User: A glycine, with no side chain to cover it, lies midway along an exposed strand of my target, the DUF6894 domain-containing protein from Tardiphaga robiniae. How does my 66-residue minibinder meet this site?

Target, possibly one domain of the protein: MTVMTLYEFNIEDGVVVSGASCECTSMAEAHALALRLAFQLARDEPEMIGRGCAISVKSEDSLERRRVEIDDVNRRYLAH

Starting binder: SEVERELAELLERLGVDAELEVTEEEVGGRRPFSFFLTFRPGQAERMADAMDRVVRRFRRLVRAAN

The predicted pose of the binder on its target:
């Protein structure tokens, strides 16, 4: 039986507060989802670039935490 | 609310199985509008695209409400 853990994603953008939870098999999977979301937001929502926006990831079952910065993703994957 | 209804309609169009909670701005503007999506099991691959669309719609709806 595959063990799934609930992960909480919070978007910090200074305008609104947005969050989600979903089950993932690992923090590596949850972190990859946050990176994908950050990529899509940086691509699709230019108002979030240059404002210190980030996605925090927390595990329900541990003290593991990750943070994905929108500007970091934009610089690494979208800037030319 | 109008914001909650708009977001719920968007989720339905996306075919995403998630529970939506919206908290609206308190009187005096001390707490901003917020939303939270609780994705049901098996929906992790849908999360990033769904959140991108809902966050973008939410930001526009909240700004229009002010």
């Amino acid at each position: 039986m595959t063990v799934m853990t609930l992960y909480e994603f919070n978007i910090e953008d200074g305008v609104v507060v947005s969050g989600a939870s979903c089950e993932c098999t690992s923090m590596a999977e949850a972190h990859a989802l946050a990176l994908r979301l950050a990529f899509q937001l940086a691509r699709d929502e230019p108002e979030m670039i240059g404002r210190g926006c980030a996605i925090s990831v927390k595990s329900e079952d541990s003290l593991e935490r990750r943070r994905v910065e929108i500007d970091d993703v934009n610089r690494r994957y979208l800037a030319h | 609310s109008e914001v909650e209804r708009e977001l719920a309609e968007l989720l339905e169009r996306l075919g995403v199985d998630a529970e939506l909670e919206v908290t609206e701005e308190e009187v005096g503007g001390r707490r901003p509008f917020s939303f939270f999506l609780t994705f049901r099991p098996g929906q992790a691959e849908r999360m990033a695209d769904a959140m991108d669309r809902v966050v973008r719609r939410f930001r526009r709806l909240v700004r229009a409400a002010n």

Expert: The complexes here are computed models, and every binding outcome is a prediction rather than a measurement. The binder's second strand pairs with the target strand around that glycine, G19: binder F35, L37 and F39 make backbone hydrogen bonds along target V17, G19 and S21. On the binder's second helix, M47, A48 and M51 cover a nonpolar patch that includes target F9, L33 and L37, while binder R56 and R59 reach acidic residues around target E45.

User: With that as the parent sequence, what does the binder mutant F35E/P41N/F58T do?

Expert: Predicted affinity is about the same, so the parent sequence stays. On the strand, E35 gains a hydrogen bond to target S18 but loses the backbone bond to V17. The loop substitution P41N gives up target E23, and F58T on the helix gives up V16. New packing elsewhere, on target V15, V17 and C22, may compensate.

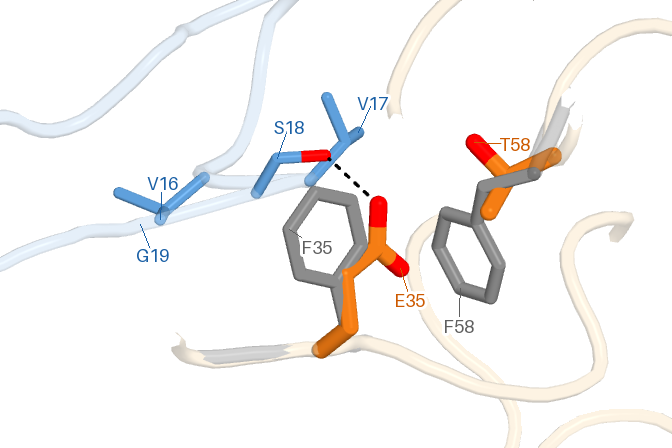
F35E and F58T near target V16, V17, S18 and G19, with old side chains gray, new ones orange and target residues blue. Each close-up shows one of several predicted models, with close polar atoms joined by dashes; the text follows the consensus of the predictions, so the two can differ.

User: What about T38N?

Expert: It is predicted to be harmless, but brings no gain and is not kept. T38, on the pairing strand, only grazes target S21, whereas asparagine hydrogen-bonds to it. Such a bond may do little more than replace one with water.

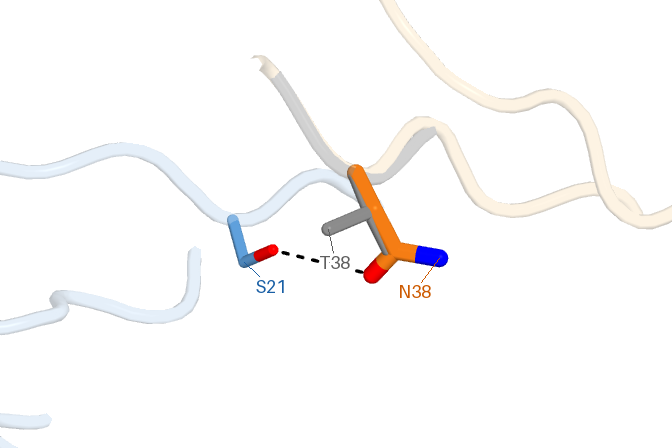
T38N beside target S21.

User: And F33Y/F36R/M51F?

Expert: This mutant is a poorer predicted binder and is dropped. Strand position 33 remains marginal. R36 trades packing on target E8, A20 and S21 for hydrogen bonds to N10 and S21, while F51 on the helix extends its reach to target I11 and S18. The contacts do not reveal which substitution is costly.

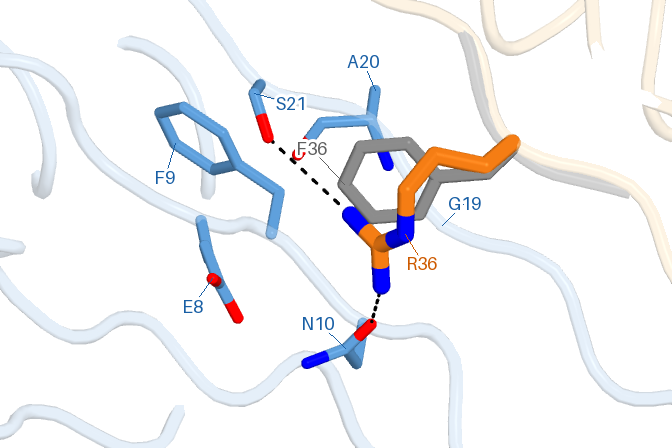
F36R with target E8, N10, G19, A20 and S21.

User: How does F39L fare?

Expert: Predicted affinity hardly moves, and the parent sequence stands. Leucine keeps the strand's backbone bond to target S21 and the packing on C22, though it no longer rests on A20. The aromatic ring appears dispensable here.

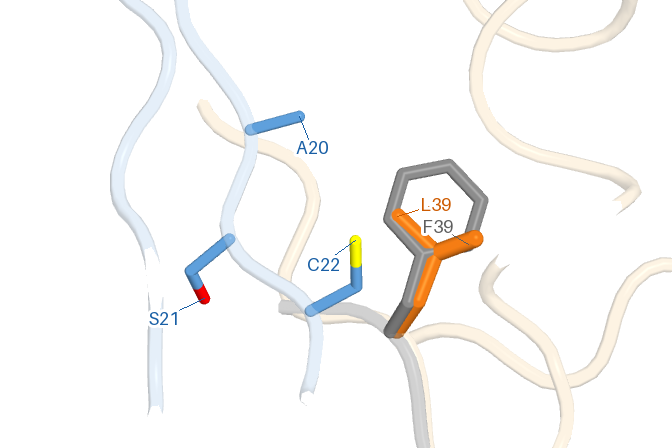
F39L beside target A20, S21 and C22.

User: What happens with S34D/F35N/A44L?

Expert: The mutant is expected to be a much weaker binder and is discarded. On the strand, D34 gains hydrogen bonds to target V17, while N35 loses its backbone bond there and bonds to S18. On the helix, L44 presses against target C22, E29 and L33, which alanine only brushes. Burying polar groups beside the target's valines, or leucine against its glutamate, could be costly, but neither effect is isolated.

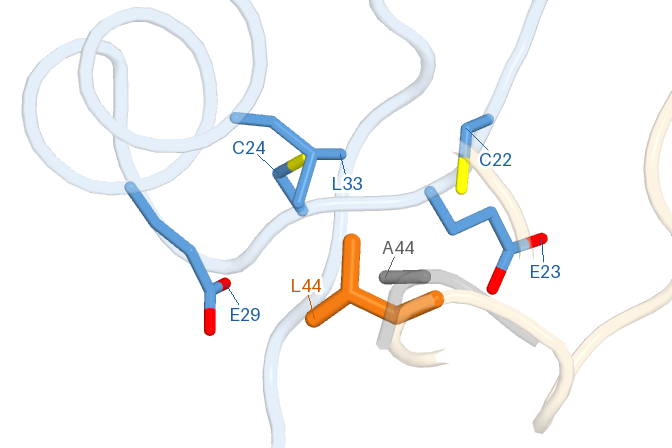
A44L among target C22, E23, C24, E29 and L33.

User: What does F36R do by itself?

Expert: Alone it is predicted to be harmless, though it is not adopted. Arginine hydrogen-bonds to target N10, S21 and the backbone of A20, perhaps offsetting the lost ring packing. This suggests that the decline with F33Y/F36R/M51F involves the other substitutions or the combination.

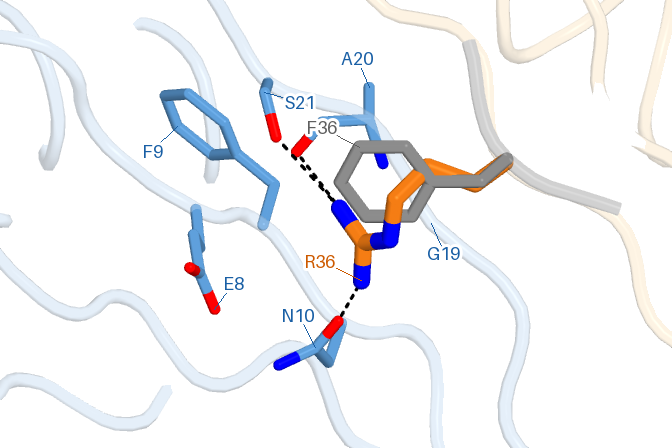
F36R alongside target N10, G19, A20 and S21.

User: And F35M?

Expert: Predicted affinity increases, and this mutant becomes the parent sequence. Like phenylalanine, methionine lies against target S18 and keeps the backbone bonds to V17 and G19, so its own contacts do not explain the gain. Binder V55 now meets target I11, hinting that a slimmer, flexible side chain on the strand lets the helix settle differently.

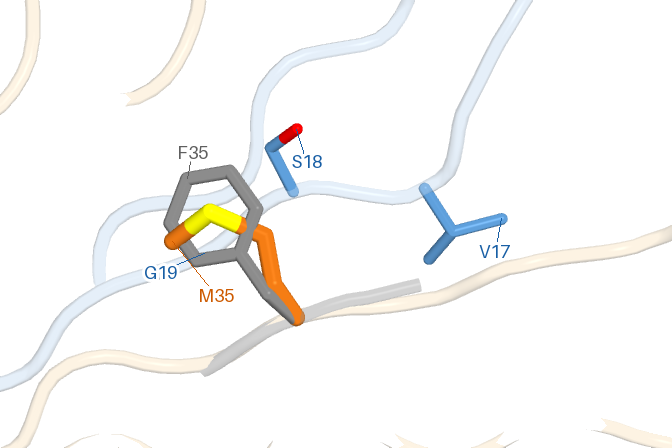
F35M beside target V17, S18 and G19.

User: With M35 in place, what about E2R/M47F/F58L?

Expert: It is an equally good predicted binder, more or less, and is not carried forward. Position 2, on the first helix, has no lasting contact either way. On the second helix, F47 keeps target F9 and L33 and exchanges C22 for L37, while L58 still covers target V16. Both remain nonpolar residues on nonpolar surfaces.

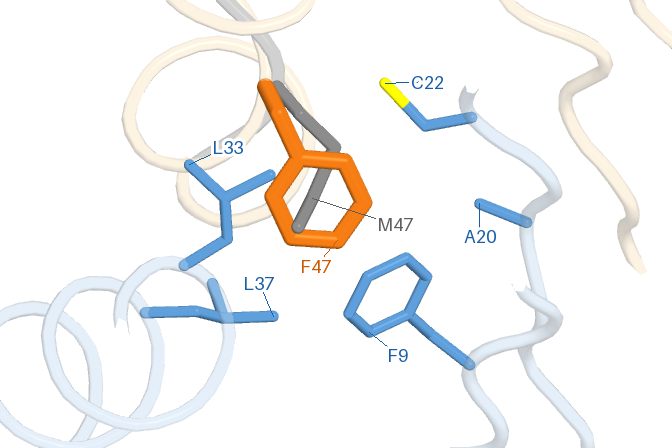
M47F among target F9, A20, C22, L33 and L37.

User: What is the outcome for F39Q/E45P/R59I?

Expert: Predicted affinity decreases sharply, so the parent sequence stays. The mutant cannot be placed reliably on the target, leaving only the old contacts to reason from. Glutamine replaces a ring lying on target A20 and C22, and isoleucine cannot make R59's salt bridges to target D13 and E45. The binder's own E45 scarcely reaches the target, but proline there could disrupt the helix.

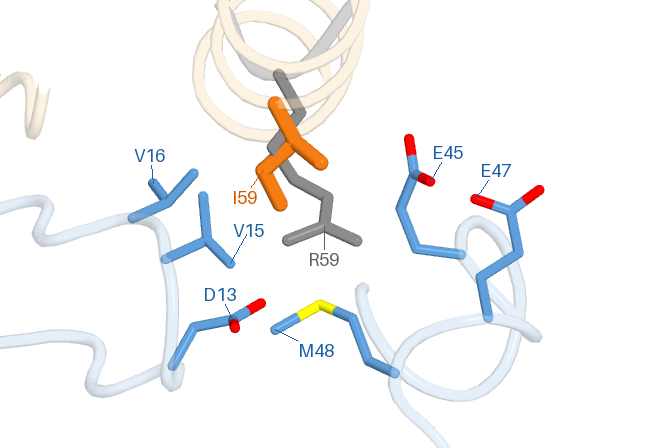
R59I with target D13, V15, E45 and M48.

User: How about M35F/F36Y/L37H?

Expert: This set is predicted to be very harmful and is rejected. All three substitutions lie on the pairing strand. F35 loses the backbone bond to target V17, Y36 retains packing only on G19, and H37 touches A20 but loses its backbone bond to G19. The pairing seems to fray. Undoing F35M probably contributes, and the more polar histidine may too.

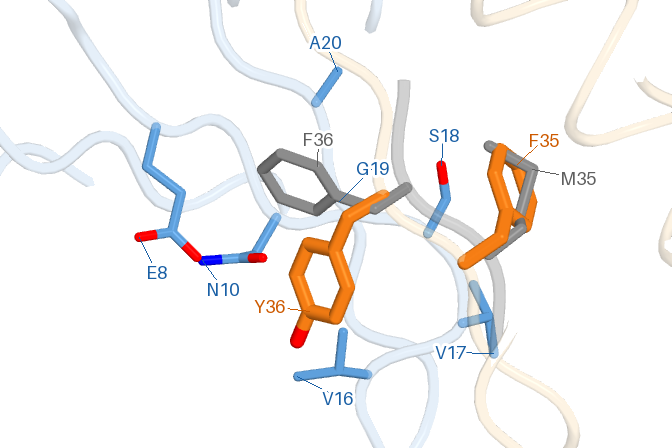
F36Y and M35F with target E8, V17, S18, G19 and A20.

User: And S34Y/T38Q/A48W?

Expert: That gives a far poorer predicted binder, which is set aside. The strand contacts change little, with Y34 still on target V17 and Q38 still skimming S21. On the helix, W48 leaves target R36 and reaches F9 and L33, while binder M47 loses L33. Tryptophan may crowd a spot suited to alanine, although it is not tested alone.

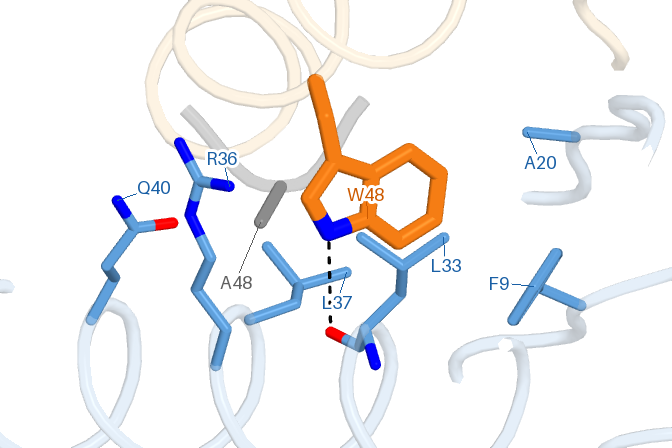
A48W among target F9, L33, R36 and L37.

User: What does M47F do alone?

Expert: Predicted affinity is essentially unchanged, so the parent sequence keeps methionine. The ring holds target F9, C22 and L33 and adds L37, but binder M51 slips off target G19. This nonpolar patch seems to accept either side chain.

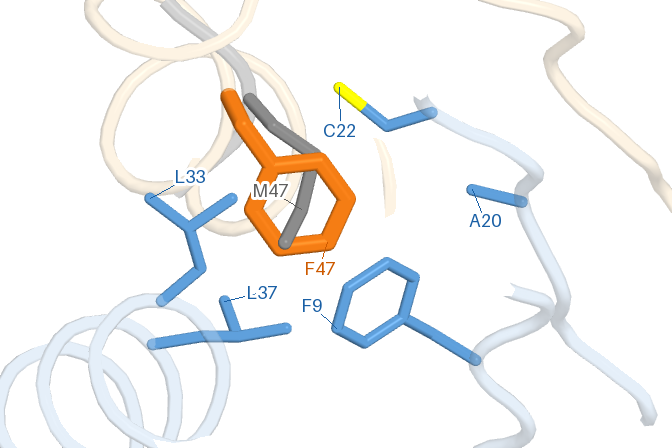
M47F with target F9, C22, L33 and L37.

User: What about F39Y/D52A/R56N?

Expert: The mutant is expected to be a weaker binder and is not kept. Y39 preserves the strand contacts. On the helix, A52 still touches target Q40 and removes a negative charge near D44, while N56 leaves D44 and hydrogen-bonds to target E45. Losing arginine beside an acidic surface, or adding a hydroxyl near nonpolar residues, might outweigh the relieved repulsion.

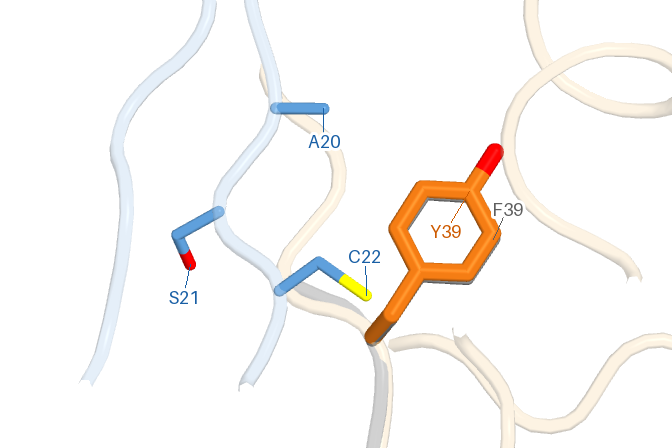
F39Y beside target A20, S21 and C22.

User: And M35Q/P41Y/R63Y?

Expert: Together they are predicted to be harmful, and the parent sequence stands. Q35 keeps the strand pairing and adds a hydrogen bond to target S18. In the loop, Y41 only grazes target E23, where proline sits snugly, and on the helix Y63 forfeits a salt bridge to target E47. Those losses or the greater polarity at 35 could be responsible.

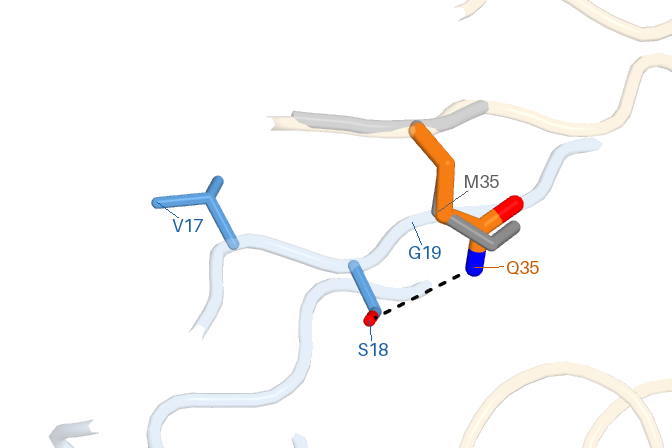
M35Q beside target V17, S18 and G19.

User: How does P32V/A44R/M47F fare?

Expert: It is expected to be a stronger binder and becomes the parent sequence. Where alanine hardly reaches the target, R44 extends from the helix to lie against target M4 and form a salt bridge with E29. F47 adds target L37, and binder P41 loses target E23. Since M47F alone is neutral, the new charge pair is a plausible cause. However, V32 could help by regularizing the strand, even though neither it nor proline steadily touches the target.

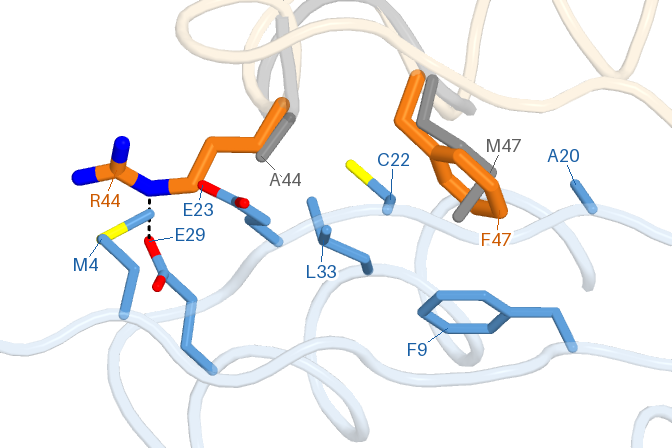
M47F and A44R with target M4, F9, C22, E29 and L33.

User: From there, what does R44K/F47I/D52I do?

Expert: Predicted affinity decreases greatly, and these helix substitutions are dropped. K44 keeps the salt bridge to target E29 but loses M4. I47 holds only target C22, abandoning F9, L33 and L37, while I52 gains target L37 and L41. Short, branched isoleucine may underfill the patch at 47, though its share of the loss is uncertain.

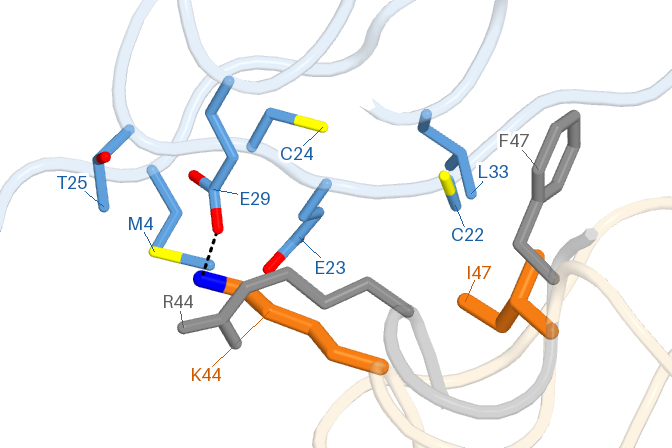
R44K and F47I with target M4, C22, E29 and L33.

User: And S34W/R44K/D52R?

Expert: This is a poorer predicted binder, so the parent sequence stays. R52 turns the repulsion with target D44 into a salt bridge, but K44 again loses target M4. W34 stays on target V17, while neighboring binder F33 loses its backbone bond there. The added charge pairing apparently cannot offset the other changes.

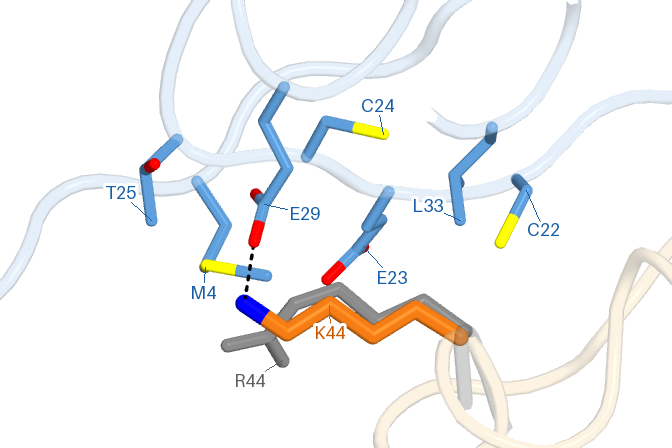
R44K near target M4 and E29.

User: What about F36Y?

Expert: It is predicted to be harmless, with no gain to carry forward. Tyrosine stays over target G19, A20 and S21, losing E8 but hydrogen-bonding to the backbone of A20. That points toward the other substitutions in M35F/F36Y/L37H, although the parent sequence differs.

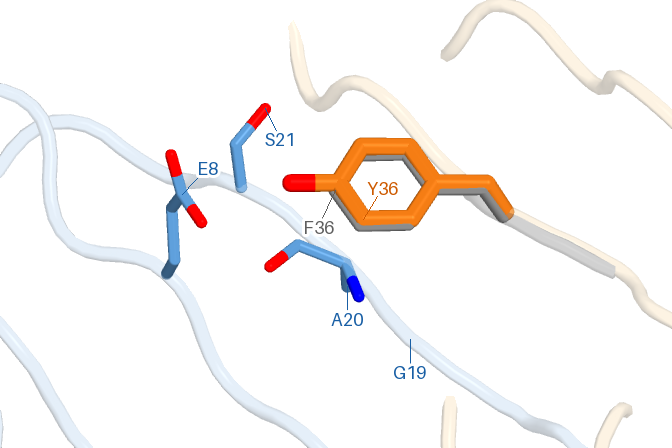
F36Y over target E8, G19, A20 and S21.

User: Which design comes out best overall?

Expert: The best predicted binder carries P32V/F35M/A44R/M47F, and its interface is modeled with confidence: SEVERELAELLERLGVDAELEVTEEEVGGRRVFSMFLTFRPGQRERFADAMDRVVRRFRRLVRAAN

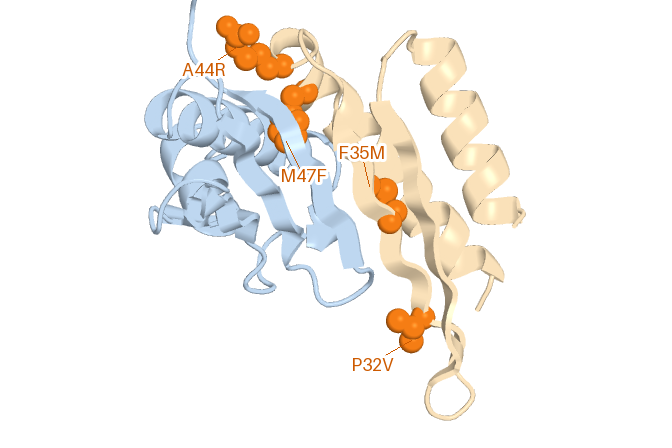
The whole final complex, with the target pale blue, the binder pale orange and side chains that differ from the start as orange spheres.

User: So what does this target want from a binder?

Expert: The predictions favor a strand, binder positions 33 to 39, that pairs backbone to backbone with target V17, G19 and S21. Methionine is preferred to phenylalanine at 35, the only gain traced to a single substitution. Position 36 accepts phenylalanine, tyrosine or arginine, 39 accepts phenylalanine or leucine, and 37 is safest left as leucine.

On the helix, they favor methionine or phenylalanine at 47 against target F9 and L33, with a small A48 and flexible M51 nearby. Around that nonpolar center, the best design sets arginines against acids: R44 at target E29, and R56, R59 and R63 around target E45.

The things to avoid are inferred from combined substitutions, so they are less certain: proline within the helix, bulky rings at 34, 48 or 51, isoleucine at 47, polar replacements at 37 or 39, and removal of those arginines. An extra hydrogen bond or salt bridge does not reliably raise predicted affinity, especially when strand pairing or nonpolar packing is lost with it.